Mutating a nanobody against an ArsR-type helix-turn-helix protein

The target is an HTH arsR-type domain-containing protein from Thermotogota, possibly just one domain of it: MNNWLVDIFKALGCEWRIEILKTIAAGKANCLCQLEPLFPLDKTTLSRHIKALVRAGLLLQRKKGVLVELEISSPEVLELISLATKIAKKQKGL

The starting binder is a nanobody (VHH): QVQLAESGGGLVQAGGSLRLSCAASGRISDFANMGWFRQAPGKERDFVAGIARILDEIYYADSVKGRFTITRDNYKNTLYLQMDSLKPEDTAVYYCKGNRFYSGSPGSYPVWGQGTLVTVSS

The site on the target spans a helical stretch from Lys22 to Ala26, the Gly27–Lys28 loop, strand residues Leu60, Arg62, Glu71 and Ile72, and the Ser73–Ser74 loop leading into the helix that carries Pro75 through Ser82. The binder starts with CDR1 against target Ala25 and Ala26, CDR2 across both helices, and CDR3 along target Glu71 to Leu78.

All structures and binding changes here are computed, and none is confirmed by measurement. Numbering is sequential along each chain, with no antibody scheme. Each round mutates the working design, meaning the best binder so far, and is judged against it.

Round 1. The CDR3 mutation p.Phe101Thr is predicted to reduce affinity. The binder's phenylalanine lies against target Ile72, Ser74, Pro75 and Leu78, a mostly nonpolar patch well suited to a flat ring. With threonine, no reliable complex emerges, probably because a small polar side chain cannot cover that patch. Phe101 stays.

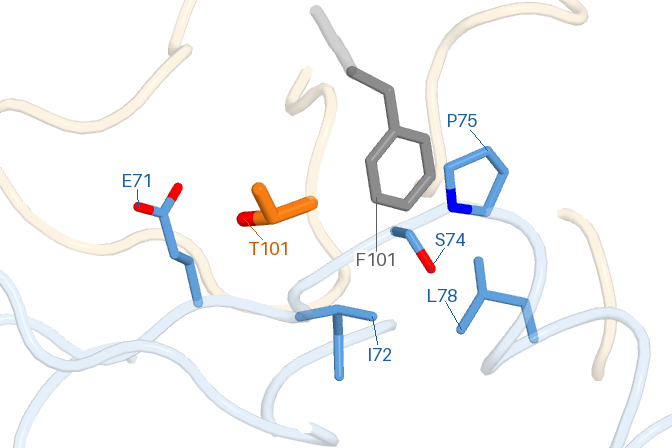
p.Phe101Thr overlaid on the earlier pose near target Ile72, Ser74, Pro75 and Leu78, with the old side chain gray, the new one orange and target residues blue. These views use one predicted model apiece and draw its polar contacts as dashes; some don't hold up in repeat predictions, and the text doesn't count them.

Round 2. In CDR2, p.Leu55Val is likely to be highly beneficial for binding. Leucine touches target Ser82 and Thr85, whereas valine meets the greasier Leu78 and Ile81. The binder also shifts: its Phe47 gains target Gly27 and Lys28, while its Arg53 loses both Leu78 and a salt bridge to Glu79. The gain may owe more to this new seating than to valine itself. This becomes the working design.

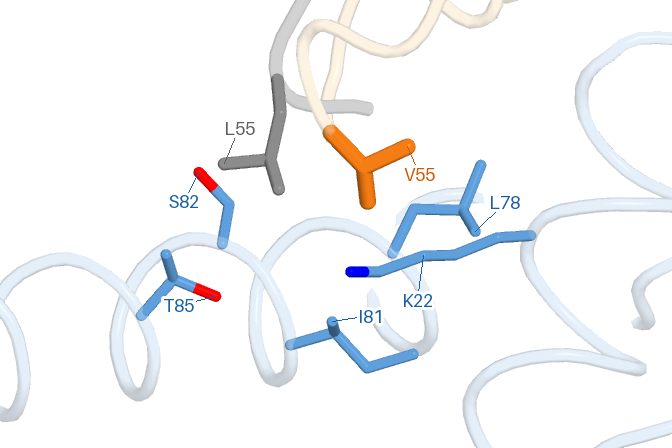
p.Leu55Val with target Lys22, Leu78, Ile81, Ser82 and Thr85.

Round 3. With p.Asn99Arg in CDR3, the binder is expected to hold the target far less firmly. Asn99 has no consistent target contact, and the arginine variant cannot be placed with confidence. Contacts do not explain this, though a long, charged side chain might disturb the base of the loop. Asn99 stays.

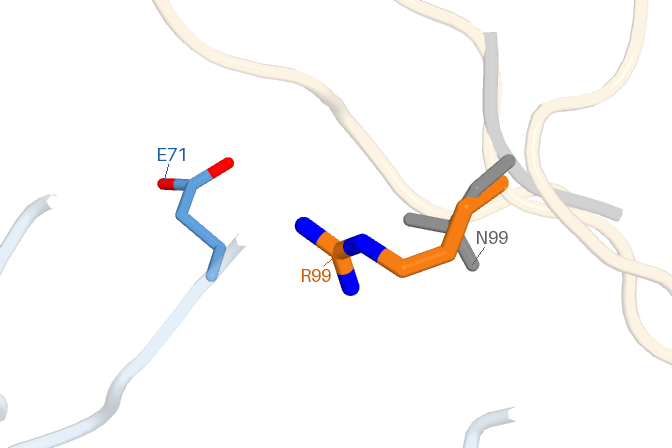
p.Asn99Arg with target Glu71.

Round 4. The combination of p.Val55Thr, p.Tyr59Glu and p.Gly107Asn is classed as strongly affinity-reducing in the prediction. Beforehand, Val55 rests on target Leu78 and Ile81. Tyr59, also in CDR2, hydrogen-bonds to target Glu19 and lies over Lys22, Thr23, Ala26 and Lys28. Gly107 in CDR3 pairs backbone to backbone with target Ser73. Afterward, there is no trustworthy pose. Adding polarity at two packing positions could hurt, as could replacing a flexible glycine, but the effects cannot be separated. All three are dropped.

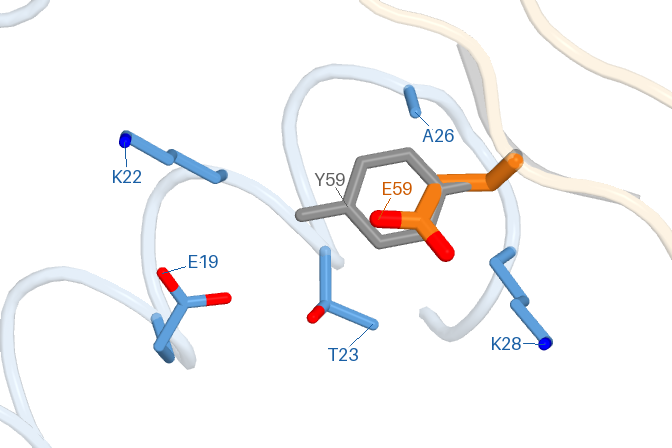
p.Tyr59Glu overlaid on the earlier pose near target Glu19, Lys22, Thr23, Ala26 and Lys28.

Round 5. Together, p.Val55Leu, p.Tyr59Leu and p.Pro110Ser are predicted to benefit binding. The restored Leu55 keeps valine's contacts with target Leu78 and Ile81 and adds Lys22, so it sits differently than at the start. Leu59 retains target Ala26 and Lys28 but gives up Lys22, Thr23 and the hydrogen bond to Glu19. Position 110 in CDR3 has no lasting target contact as either residue. This round cannot credit any one mutation, and all three enter the working design.

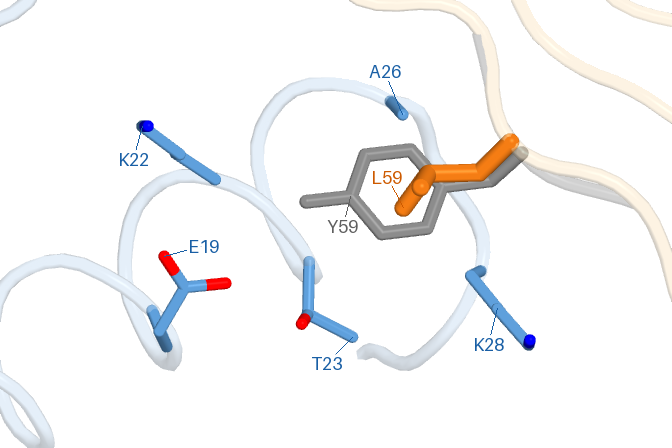
p.Tyr59Leu with target Glu19, Lys22, Thr23, Ala26 and Lys28.

Round 6. With p.Ala32Tyr in CDR1, the modelled binder holds the target about as firmly as before. Alanine makes no regular contact and tyrosine reaches target Leu78, but binder Ile54 loses target Pro75. One nonpolar contact seems to be traded for another, and Ala32 stays.

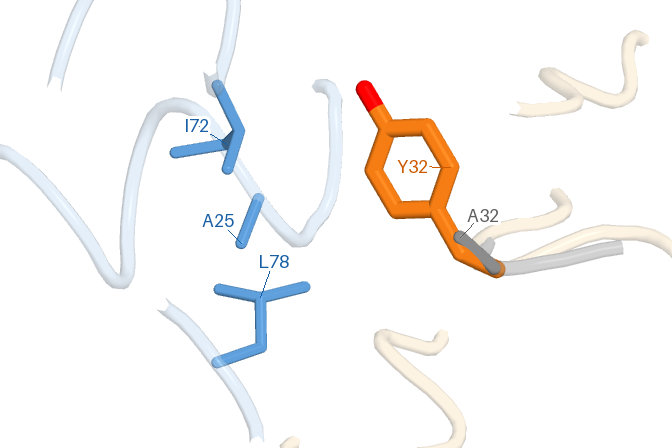
p.Ala32Tyr with target Ala25, Ile72 and Leu78.

Round 7. On the updated working design, p.Asn99Arg is predicted to reduce affinity sharply. Where asparagine has no steady partner, arginine now forms a salt bridge with target Glu71. However, binder Phe101 comes off target Ile72 and Leu78, and binder Glu57 loses its salt bridge to Lys22. The new charge pair apparently cannot repay the disruption, so the mutation is discarded.

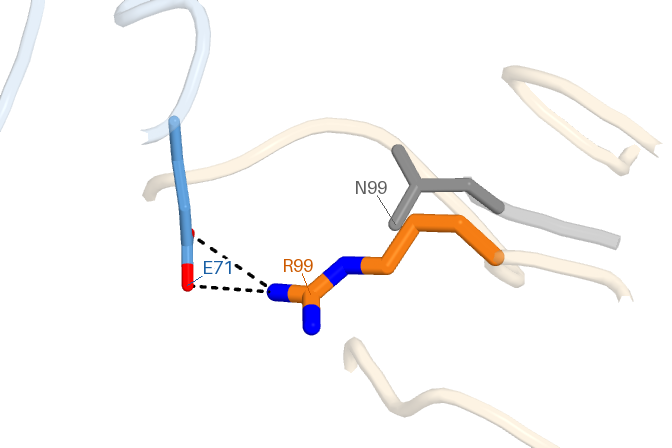
p.Asn99Arg in the updated design, with target Glu71.

Round 8. The CDR2 mutation p.Glu57Leu is likely to be beneficial for binding. Glutamate both packs against target Lys22 and pairs with its charge, while leucine keeps only the packing. Lysine has a long hydrocarbon stem, and covering it may be worth more than a salt bridge that must compete with water. Leu57 joins the working design.

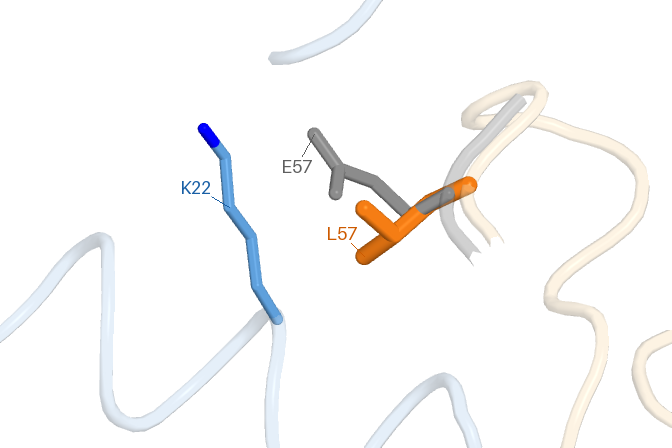
p.Glu57Leu with target Lys22.

Round 9. With p.Ile51Pro in CDR2, the computed grip on the target is much weaker. Ile51 only grazes target Ala26, yet the proline variant has no dependable pose. Proline removes a backbone NH and restricts the chain, so it plausibly distorts the strand leading into the loop. Ile51 stays.

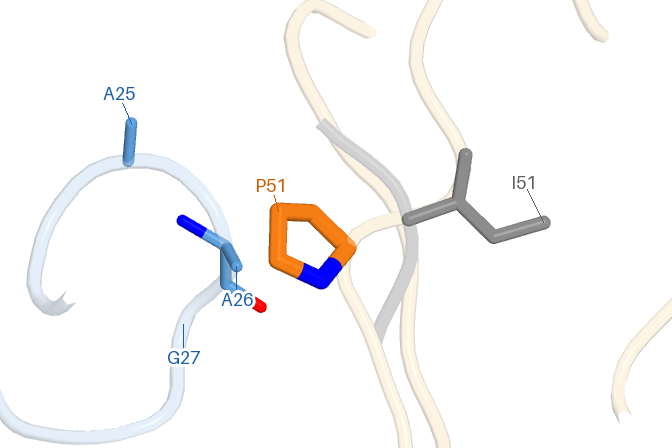
p.Ile51Pro overlaid on the earlier pose near target Ala25, Ala26 and Gly27.

Round 10. The prediction puts p.Phe101Ile in the strongly affinity-reducing class. Isoleucine keeps none of the ring's contacts with target Ile72, Ser74, Pro75 and Leu78. The binder shifts, gaining contacts with target Ile24 and Glu71 but losing backbone hydrogen bonds from its Ile54 to Ser82 and its Tyr60 to Lys28. Taken with round 1, this suggests that the patch needs the ring's breadth as well as its nonpolar character. Phe101 is retained.

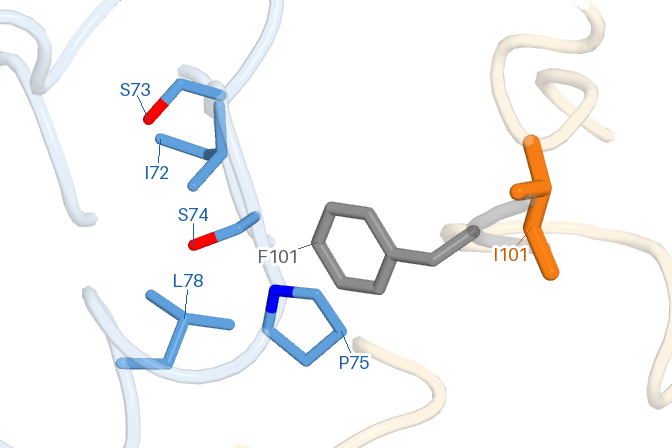
p.Phe101Ile with target Ile72, Ser73, Ser74, Pro75 and Leu78.

Round 11. p.Leu57Asp is likely to be very detrimental to binding. Leucine lies against target Lys22, but aspartate hardly reaches it, and the hydrogen bond from binder Ile54 to target Ser82 disappears. Aspartate is shorter than the original glutamate and seems to offer neither its salt bridge nor leucine's packing. Leu57 stays.

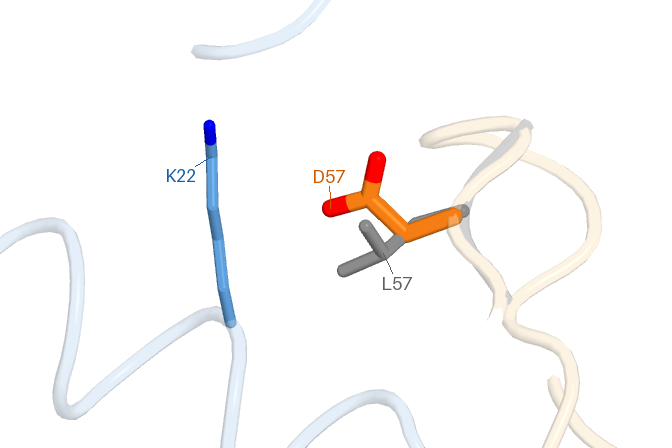
p.Leu57Asp with target Lys22.

Round 12. With p.Leu55Phe, p.Leu57Val and the CDR3 mutation p.Tyr102Ile, the binder is expected to hold on far less well. Leu55 normally fits among target Lys22, Leu78, Ile81 and Ser82, Leu57 covers Lys22, and Tyr102 has no persistent target contact. The variant yields no convincing complex. Crowding at 55 or reduced reach at 57 could contribute, but no single mutation can be blamed. None is kept.

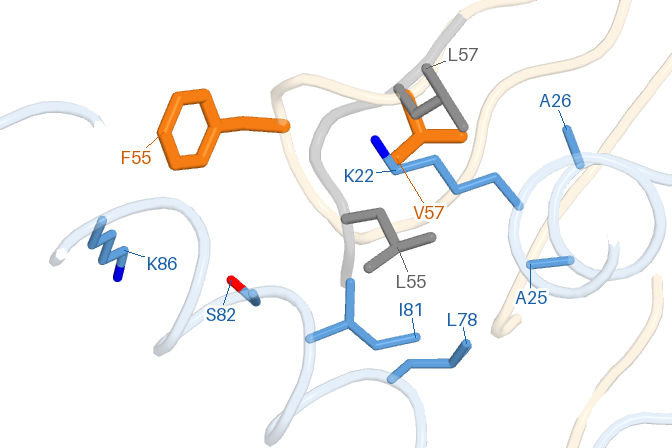
p.Leu55Phe and p.Leu57Val overlaid on the earlier pose near target Lys22, Ala25, Ala26, Leu78, Ile81 and Ser82.

Round 13. In CDR2, p.Gly50Phe is computed to be strongly affinity-reducing. Gly50 just brushes target Ala26, and with phenylalanine the binder's placement becomes uncertain. Its neighbors already sit close around Ala26, so there is probably no room for a ring. Gly50 stays.

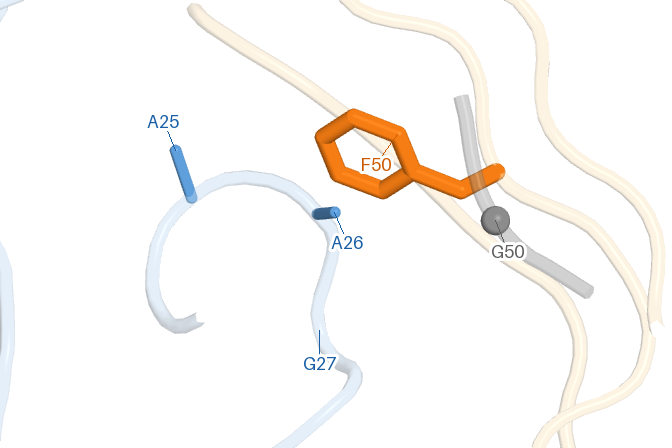
p.Gly50Phe overlaid on the earlier pose near target Ala25, Ala26 and Gly27.

Round 14. p.Leu57Trp is predicted to be highly detrimental to binding. Tryptophan keeps leucine's contact with target Lys22 and adds Ala25 and Ile81, while binder Leu59 picks up Lys22 and Thr23. But binder Ala52 loses target Ala26, and binder Ile54 loses Pro75 and Leu78. The bulky ring appears to make its contacts by prying the rest of CDR2 out of place. It is not carried forward.

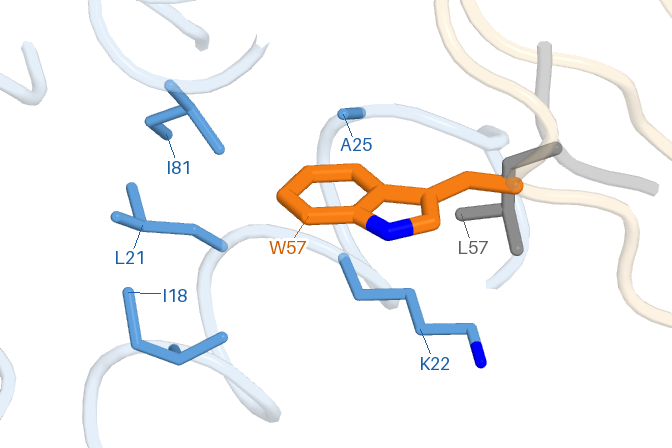
p.Leu57Trp with target Ile18, Leu21, Lys22, Ala25 and Ile81.

Round 15. With p.Tyr102Trp, the modelled hold on the target is much looser. Tyrosine has no stable target contact, and tryptophan only skims target Arg62, which also gains a hydrogen bond from the backbone of binder Pro106. Meanwhile, binder Ala52 leaves target Ala25 and Ala26, and binder Ile54 loses its bond to Ser82. Extra bulk in CDR3 may tilt the binder at CDR2's expense. Tyr102 stays.

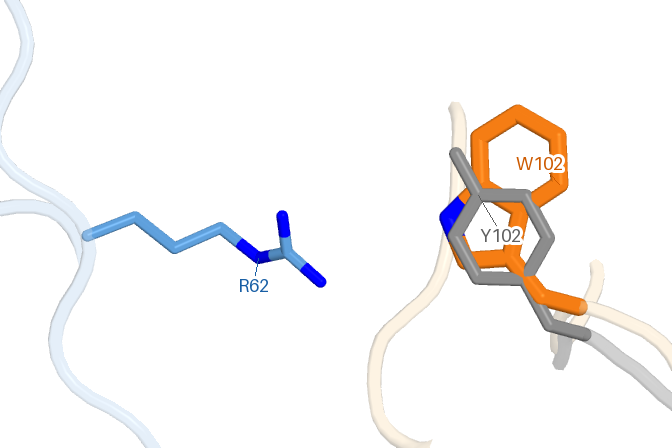
p.Tyr102Trp with target Arg62.

Round 16. The CDR2 mutation p.Ile54Ser is classed as affinity-reducing by the prediction. Serine preserves the backbone hydrogen bond to target Ser82 but loses isoleucine's packing against Pro75, Leu78 and Glu79. That points to a contribution from the nonpolar side chain itself, and Ile54 is retained.

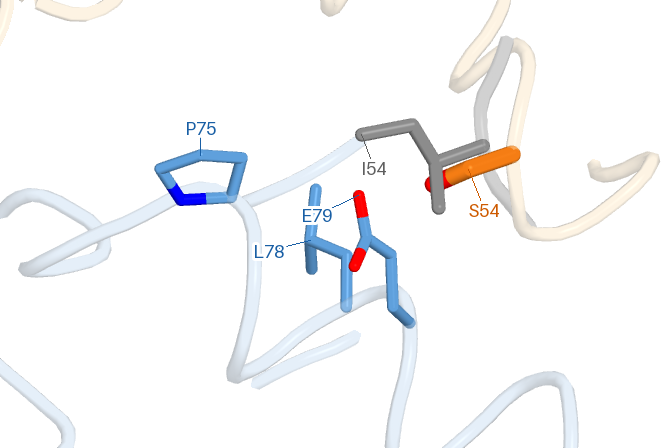
p.Ile54Ser with target Pro75, Leu78 and Glu79.

Round 17. The reversion p.Leu59Tyr is likely to be very detrimental to binding. Leucine sits on target Ala26 and Lys28, while tyrosine gives no credible pose. This supports leucine in the present design, although tyrosine was accommodated earlier. The preference may depend on the changed neighbors, such as Leu57. Leu59 stays.

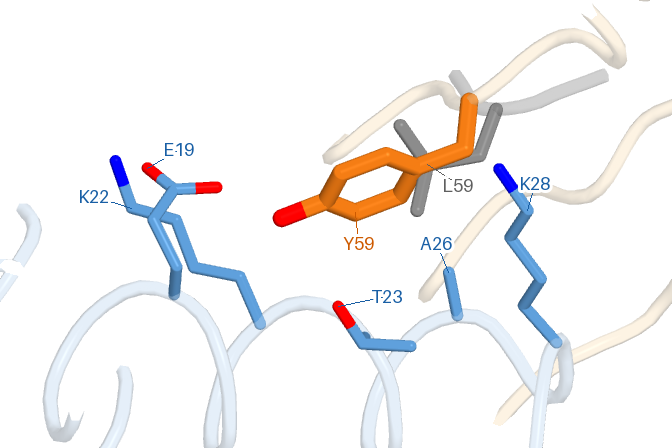
p.Leu59Tyr overlaid on the earlier pose near target Glu19, Lys22, Thr23, Ala26 and Lys28.

Round 18. With p.Gly107Thr, the binder is predicted to hold the target far less firmly. Threonine packs against and hydrogen-bonds to target Arg62, replacing glycine's backbone bond with Ser73. Binder Ala52 also loses target Ala25 and Ala26, and binder Leu55 loses Lys22. Glycine probably permits a close approach that a branched side chain prevents, and it stays.

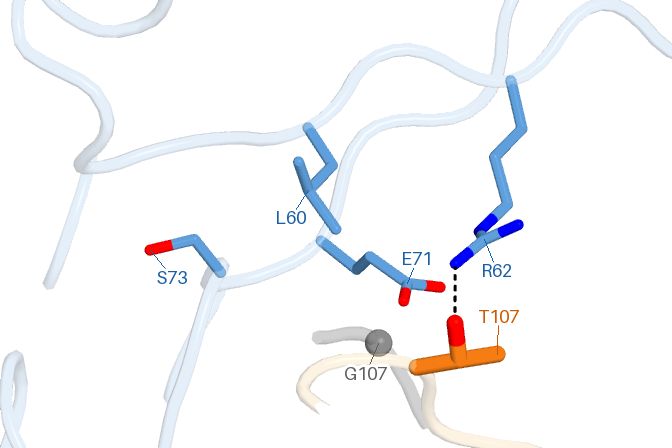
p.Gly107Thr with target Leu60, Arg62, Glu71 and Ser73.

The best design overall is the one from round 8, which differs from the start by p.Glu57Leu, p.Tyr59Leu and p.Pro110Ser. It is predicted to bind far better than the starting nanobody, with a confidently modelled interface.

Its sequence is: QVQLAESGGGLVQAGGSLRLSCAASGRISDFANMGWFRQAPGKERDFVAGIARILDLILYADSVKGRFTITRDNYKNTLYLQMDSLKPEDTAVYYCKGNRFYSGSPGSYSVWGQGTLVTVSS

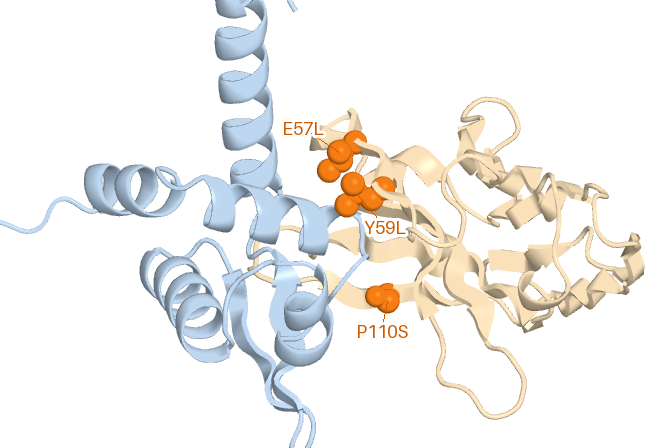
The whole final complex, with the target pale blue, the binder pale orange and the side chains that differ from the start as orange spheres.

For this target, the predictions favor closely fitted nonpolar side chains. Binder position 101 wants phenylalanine over the target patch formed by Ile72, Ser74, Pro75 and Leu78. Binder Ile54 and Leu55 cover the helix from Pro75 to Ser82, although valine also serves at 55. Medium-sized leucines suit position 57, against target Lys22, and position 59, against Ala26 and Lys28. Binder Asn33 and Ala52 meet target Ala25 and Ala26, with framework Phe47 alongside at Gly27 and Lys28.

Hydrogen bonds complete the modelled interface: binder Asn33 to target Ala25, Ile54 to Ser82, Tyr60 to Lys28, Gly107 to Ser73, and Ser108 to Arg62 and Glu71. The predictions favor keeping glycine at binder positions 50 and 107. They argue against proline at 51, arginine at 99, tryptophan at 57 or 102, and short polar residues at 54, 57 or 101. Above all, they disfavor buying a new contact at the cost of the packing that seats CDR2 and Phe101.